The target is a lipoyl-binding domain-containing protein from Alphaproteobacteria, and the sequence shown may be just one domain of it.

Target sequence: MSVAPDNVIIGIDATCASVNAYDLVVTDIMVSVGDTVEAEQILMILEYNKVVTEVTAPAPGTVVEILCQLRDEVQVGERLINIRPY

The site is largely made of strands and loops. It offers the hydrophobic side chains of M30, I42, I45 and V52, together with the acidic D28, E38, E40, E47 and E54. The binder is a helical miniprotein of 90 residues.

Starting binder: SFSSRKAQLVVFLFVRQFGDEDLRERVKRMKAAEYAEFAEVIREELGVDFGRLKEPTAVKDALEEKARSEPEKMRGLRRLLKEFIRRVQQ

Predicted complex (target, then binder):
Amino acid sequence: MSVAPDNVIIGIDATCASVNAYDLVVTDIMVSVGDTVEAEQILMILEYNKVVTEVTAPAPGTVVEILCQLRDEVQVGERLINIRPY
Amino acid sequence: SFSSRKAQLVVFLFVRQFGDEDLRERVKRMKAAEYAEFAEVIREELGVDFGRLKEPTAVKDALEEKARSEPEKMRGLRRLLKEFIRRVQQ
């Protein structure tokens, strides 16, 4: 009997290509809790000055929690979305 | 051609710039094939090789430039997107 991965959560954290980025703004949230997502799907967009950063799903799954809101300022490494992979 | 991720970005940044709130919400429900289809419409109309633009910021900048230089094309694309969504999301 195989045991399904129970309570496995993948956390998706803020990143930015700019080496000095801080106070990244959450400019768009593309998903809602309960949505299914695919690997590489864009979940949210962050901006630092004019630099756009995509926040993407690393694996297919279901969005279980969104830990930020539109227009929030977040720091690199801050947890933004939790997904449950399937 | 360009990746599924690039297609999503192109369509989303387009609708962010020219869509109203309802259109932006409907775009979030598009499927991967629908993103790919409409991203190609945008590419053909604007003549921008999005596949060669490696950074998300470059895609944003290209769309902003076309919005400034060819606003009638952008308005036409918005009308086409509304029609496209009506057809695929009935």

Each variant is made from the parent sequence, meaning the best design so far, and compared with it. All structures and outcomes reflect a computed view of the interface, not laboratory measurement.

## Variant 1: K60E

Binder K60, in helix 4, rests against target V52. If K60E is tested, it is predicted to come out behind the parent sequence. The variant cannot be placed reliably on the target. The new carboxylate may be repelled by nearby target E47.

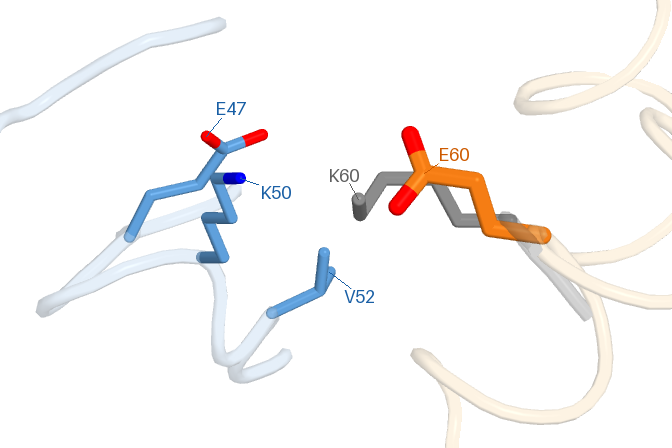
K60E near target E47, K50 and V52, with the old side chain gray, the new one orange and target residues blue. These views use one predicted model apiece and draw its polar contacts as dashes; a bond that most other predictions lack is treated as absent in the text.

## Variant 2: L13F and R16H

In helix 1, L13 grazes target I45, while R16 hydrogen-bonds to target T27 and forms salt bridges with D28 and E47. For this variant, we would expect much weaker binding than the parent's. No dependable arrangement emerges. Histidine, shorter and mostly neutral, probably cannot keep the salt bridges, though the bulkier F13 may contribute.

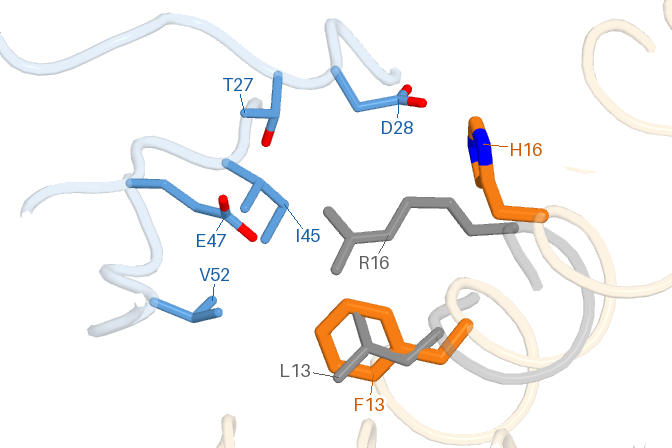
R16H and L13F near target T27, D28, I45 and E47.

## Variant 3: Q8N and L9Y

Also in helix 1, Q8 touches target Q41 and I42 and hydrogen-bonds to the I42 backbone. L9 lies against target I42 and E54. The pair amounts to a large predicted loss for binding, and the complex is poorly defined. Asparagine may fall short of the backbone, or tyrosine may crowd the interface.

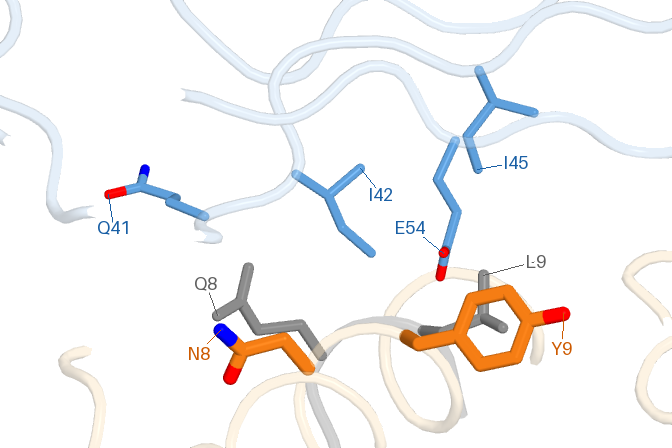
L9Y and Q8N, overlaid on the parent's pose, near target Q41, I42 and E54.

## Variant 4: L9P and K60R

L9 meets target I42 and E54, and K60 meets target V52. Under these substitutions, interaction is predicted to be strongly disfavoured, with no reliable binding geometry. Arginine preserves the charge, so the likelier cause is proline, which lacks the amide hydrogen that helix 1 needs. Neither is tested alone.

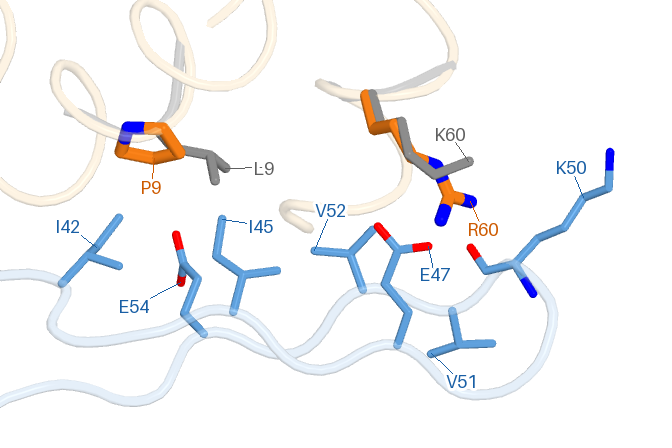
K60R and L9P, overlaid on the parent's pose, near target I42, E47, V52 and E54.

## Variant 5: R16F

R16 links the binder to target T27, D28 and E47. If R16F is made, the binder is expected to bind far worse. Its position on the target becomes uncertain. A phenyl ring offers neither charge nor hydrogen-bond donors, which suggests that the polar network of arginine matters.

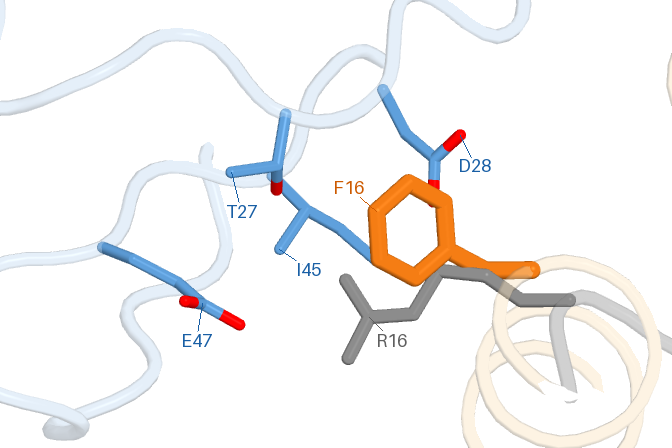
R16F near target T27, D28 and E47.

## Variant 6: F12E and P56Y

F12, in helix 1, covers target M30, and P56, in helix 4, sits against target V52 and E54. The variant is predicted to fall far behind the parent, and it finds no clear placement. Glutamate puts charge against a hydrophobic residue, while tyrosine may be too large to replace proline. Either could be responsible.

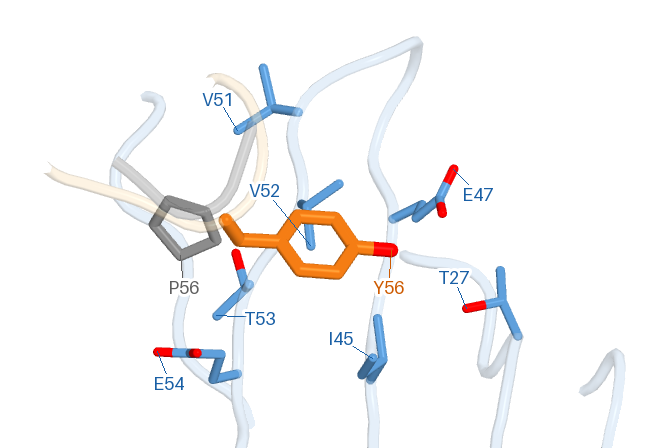
P56Y, overlaid on the parent's pose, near target V52, T53 and E54.

## Variant 7: F12Q

Here the F12 ring against target M30 gives way to an amide. We would expect weaker binding than the parent's. The modelled complex is unreliable, plausibly because polar glutamine makes a poor partner for methionine.

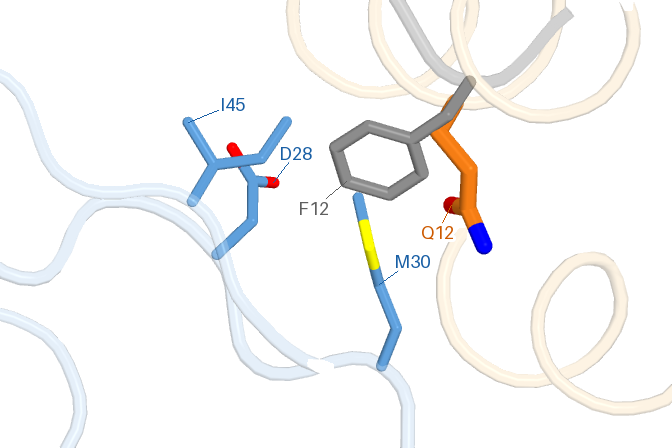
F12Q near target D28, M30 and I45.

## Variant 8: R5I

R5, in helix 1, forms salt bridges with target E40 and E54 and lies against I42, E54 and T56. R5I is a large predicted gain for binding and becomes the parent sequence.

I5 gives up the salt bridges but nestles against target E40, I42, E54 and T56. Binder Q8 gains a hydrogen bond to the target E40 backbone, while L9 loses touch with I42. Exposed salt bridges often yield little once the costs of shedding water and ordering a flexible chain are paid. A compact hydrophobic group probably fits better here, and may let the helix settle.

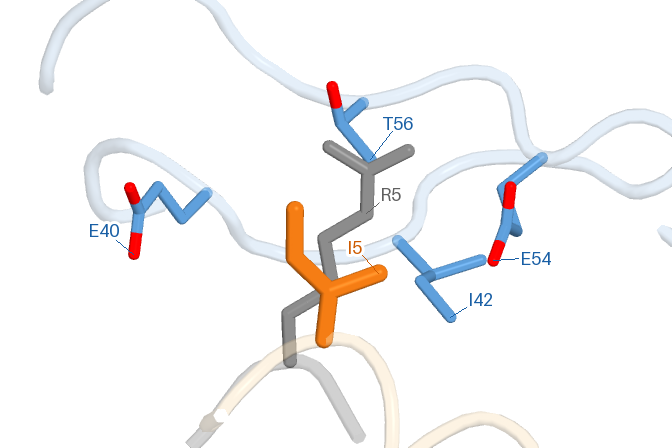
R5I among target E40, I42, E54 and T56.

## Variant 9: E83A

E83, in helix 5, makes no lasting contact with the target. Under E83A, interaction is predicted to be essentially unaffected, and the parent is retained. Alanine likewise stays clear of the target, and it suits a helix.

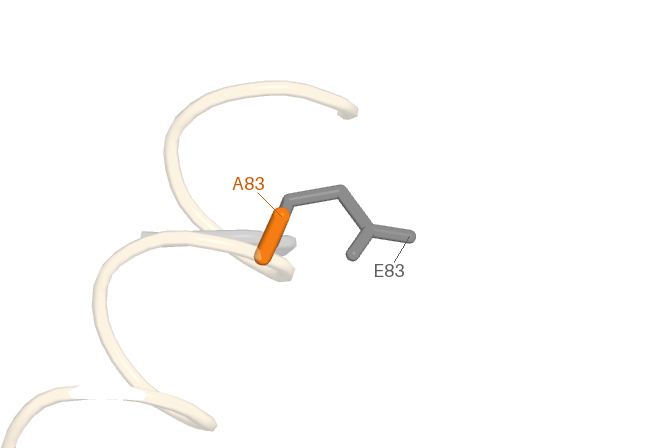
E83A, with no target residue close enough to be drawn.

## Variant 10: Q8D

Q8 now hydrogen-bonds to the backbone of target E40 and I42 and leans on I42. If Q8D is made, the binder is expected to bind far worse. No trustworthy complex results. Aspartate is shorter, cannot donate a hydrogen bond and brings negative charge toward E40, any of which could explain the loss.

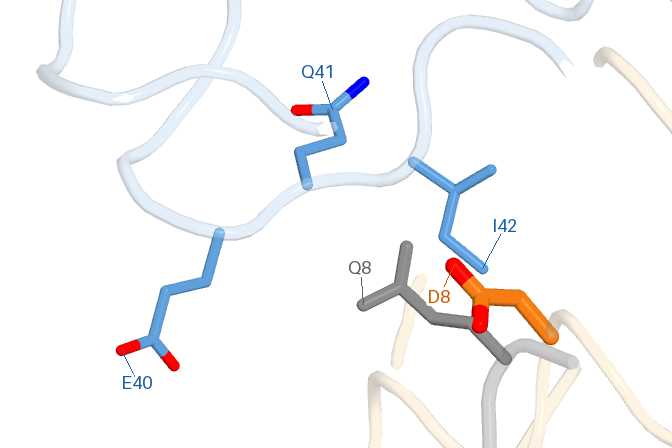
Q8D near target E40, Q41 and I42.

## Variant 11: P56V

P56 fits against target V52 and E54. If tested, P56V is predicted to come out far behind the parent. The binder's placement is unresolved. Since valine is also small and nonpolar, the ring shape or backbone constraint of proline may be what counts.

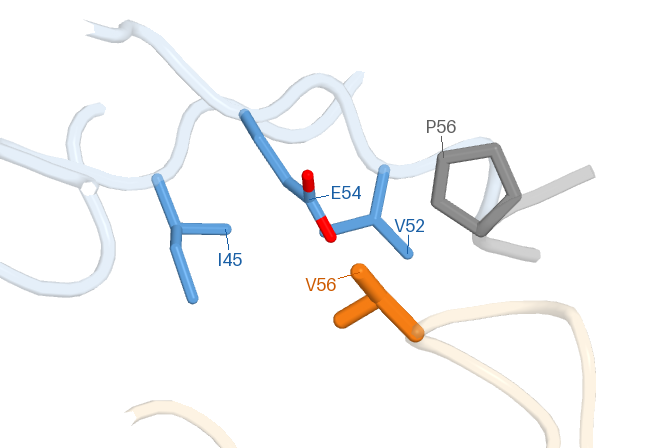
P56V near target I45, V52 and E54.

## Variant 12: Q8K and F12M

Q8 holds the target backbone at E40 and I42, and F12 in this parent touches target M30 and I42. We would expect much weaker binding from this pair, for which no firm geometry appears. Lysine cannot both donate and accept hydrogen bonds as glutamine does, and methionine is more flexible than a ring. Their effects cannot be separated.

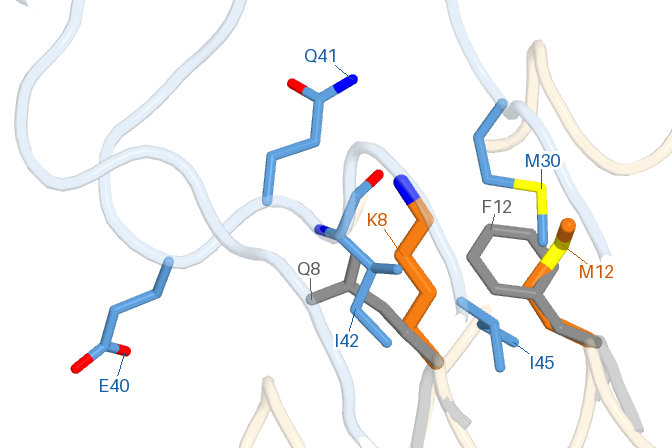
Q8K and F12M, overlaid on the parent's pose, near target M30, E40 and I42.

## Variant 13: I5T and Y35K

I5 contacts target E40, I42, E54 and T56, whereas Y35, in helix 3, has no persistent partner on the target. Together the substitutions are a predicted loss for binding.

T5 hydrogen-bonds to the E40 backbone and still touches I42, and binder L9 regains I42, but position 5 no longer reaches E54 or T56. The smaller, more polar threonine probably covers the site less well. K35 stays off the target, though an indirect effect remains possible.

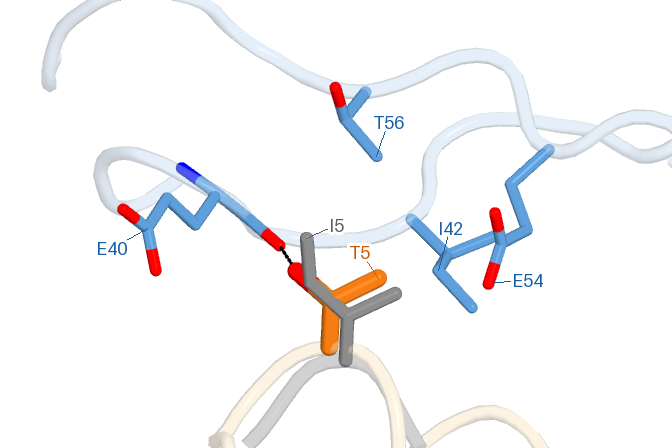
I5T among target E40, I42, E54 and T56.

## Variant 14: L9K and K60M

L9 now touches only target E54, and K60 rests on target V52. With these substitutions, interaction is predicted to be strongly disfavoured, and the binding mode is left uncertain. K9 might pair with E54 but would bring charge close to hydrophobic I42 and I45, while M60 removes a positive charge near E47. Either change could do the harm.

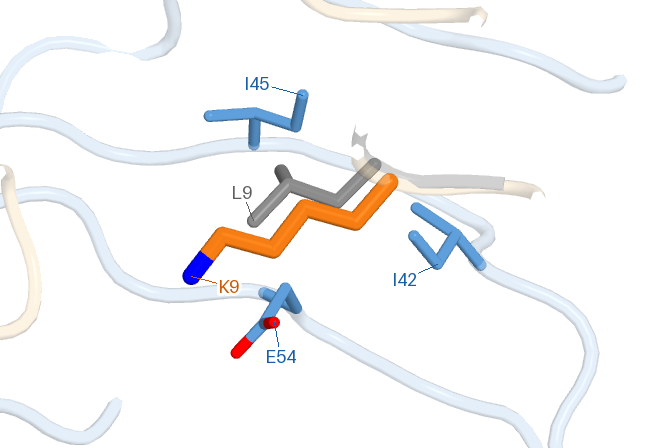
L9K, overlaid on the parent's pose, near target I42, I45 and E54.

## Variant 15: L13V and R16K

L13 brushes target I45, and R16 engages target T27, D28 and E47. If both substitutions are made, the binder is expected to bind far worse. It has no well-defined position. Lysine keeps the charge but lacks the broad guanidinium group that can bridge several partners. Valine, less suited to helices than leucine, may add to the loss.

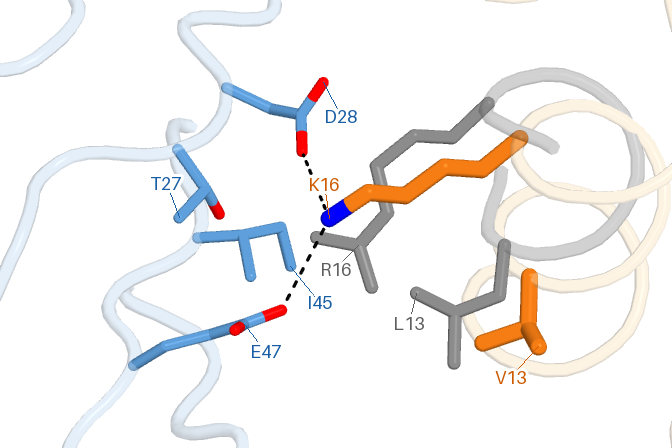
R16K and L13V near target T27, D28, I45 and E47.

## Variant 16: L9V and P56Y

L9 and P56 both touch target E54, and P56 also meets V52. This variant is predicted to trail the parent by a wide margin, without a credible bound arrangement. Every replacement of P56 has fared badly, so tyrosine may be enough to explain it. The share of L9V is unknown.

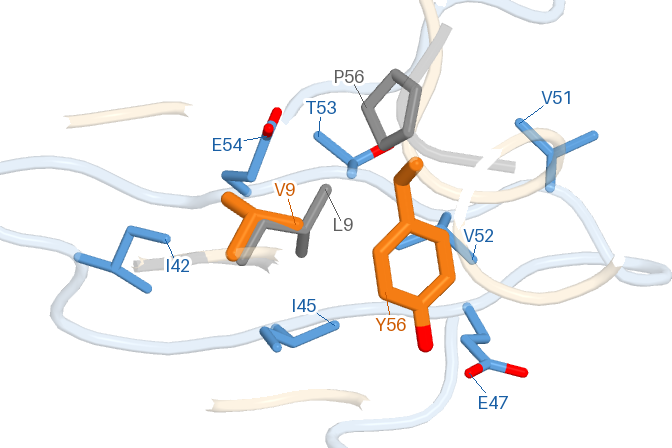
P56Y and L9V, overlaid on the parent's pose, near target I42, V52 and E54.

## Variant 17: F12I and A32P

F12 lies on target M30 and I42, while A32, in helix 3, has no stable target contact. We would expect stronger binding than the parent's, and both substitutions are carried forward.

I12 keeps M30 and I42 and also reaches target I45. P32 meets target E38, and binder T57 gains a hydrogen bond to the backbone of target K50. Branched isoleucine may fit the hydrophobic patch more closely, and proline may stiffen its part of the binder. The credit belongs to the pair.

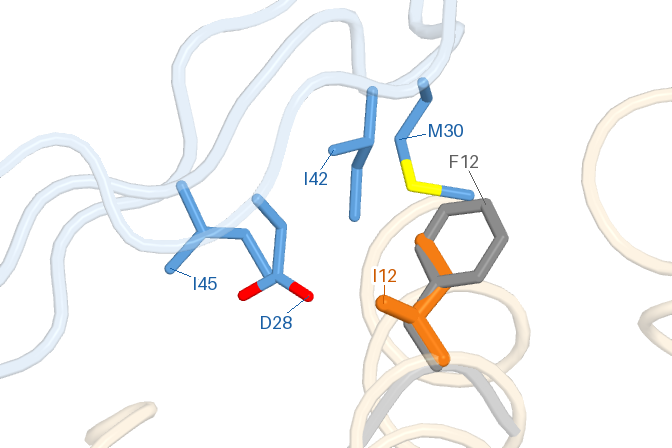
F12I near target M30, I42 and I45.

## Variant 18: I12Y

I12 sits among target M30, I42 and I45. I12Y is a large predicted loss for binding.

Y12 hydrogen-bonds to target D28 and touches D28, M30 and I45, but leaves I42. A salt bridge that binder K60 makes with target E47 in the parent also disappears. The long, polar-tipped ring probably shifts the fit, at a cost that its hydrogen bond does not repay.

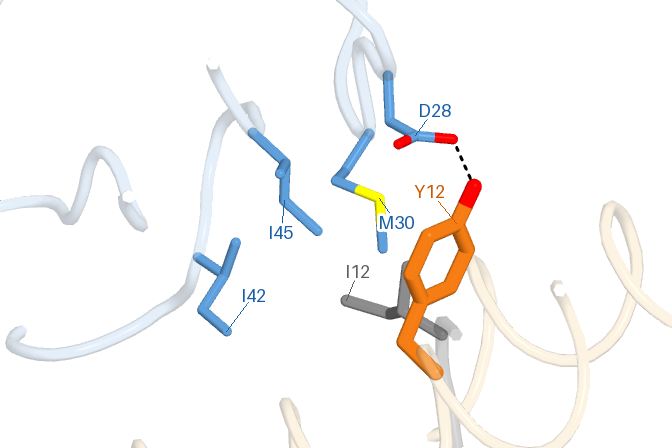
I12Y near target D28, M30, I42 and I45.

## Variant 19: R43Q and L80A

Neither R43, in helix 3, nor L80, in helix 5, keeps contact with the target. Under this pair, interaction is predicted to be about the same, so the parent stands. The new residues also remain outside the interface, which probably explains the indifference.

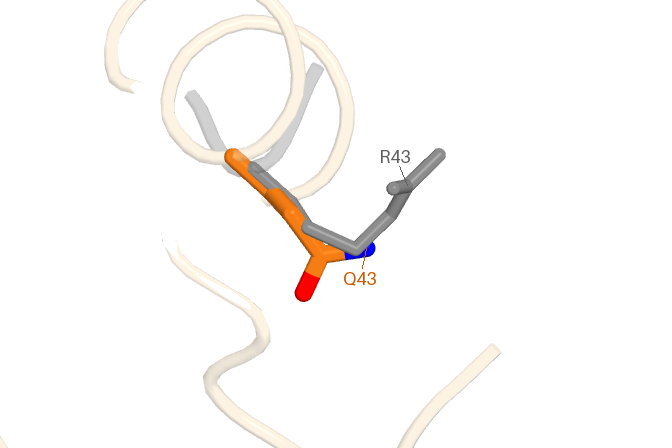
R43Q, with no target residue close enough to be drawn.

## The final design and its site

The best design overall is variant 17, which carries R5I, F12I and A32P. Its interface is modelled with confidence, and it is predicted to bind far better than the starting design.

Final binder: SFSSIKAQLVVILFVRQFGDEDLRERVKRMKPAEYAEFAEVIREELGVDFGRLKEPTAVKDALEEKARSEPEKMRGLRRLLKEFIRRVQQ

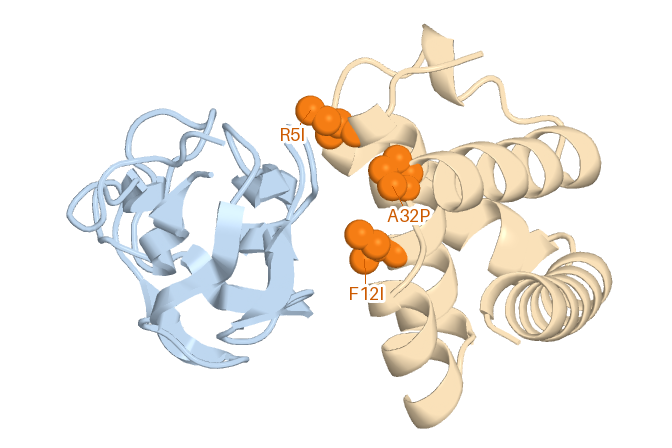
The final complex, with the target pale blue, the binder pale orange and side chains that differ from the start as orange spheres.

The predictions favour compact hydrophobic side chains on helix 1: isoleucine at binder position 5, between target E40, I42, E54 and T56, and isoleucine at 12, over target M30, I42 and I45. The latter is supported only together with P32, which meets target E38. Among the polar contacts, they favour glutamine at 8 for the target's E40 and I42 backbone, and arginine at 16 for T27, D28 and E47. On helix 4, they favour proline at 56 against target V52 and E54, and lysine at 60 beside V52 and E47.

Binder K28 and T57 add hydrogen bonds to the target backbone but are never varied. L9 and L13 change only alongside other residues, always in variants with poorer predicted binding, so keeping them is the cautious choice.

The predictions disfavour acidic residues at binder positions 8 and 60, polar groups at 12, and replacement of R16 or P56, while the changes tried at 43, 80 and 83 make little difference. Although the site is acidic, positive charge is not favoured everywhere: the modelled interface does best with it near target D28 and E47, and with close nonpolar contact around target I42.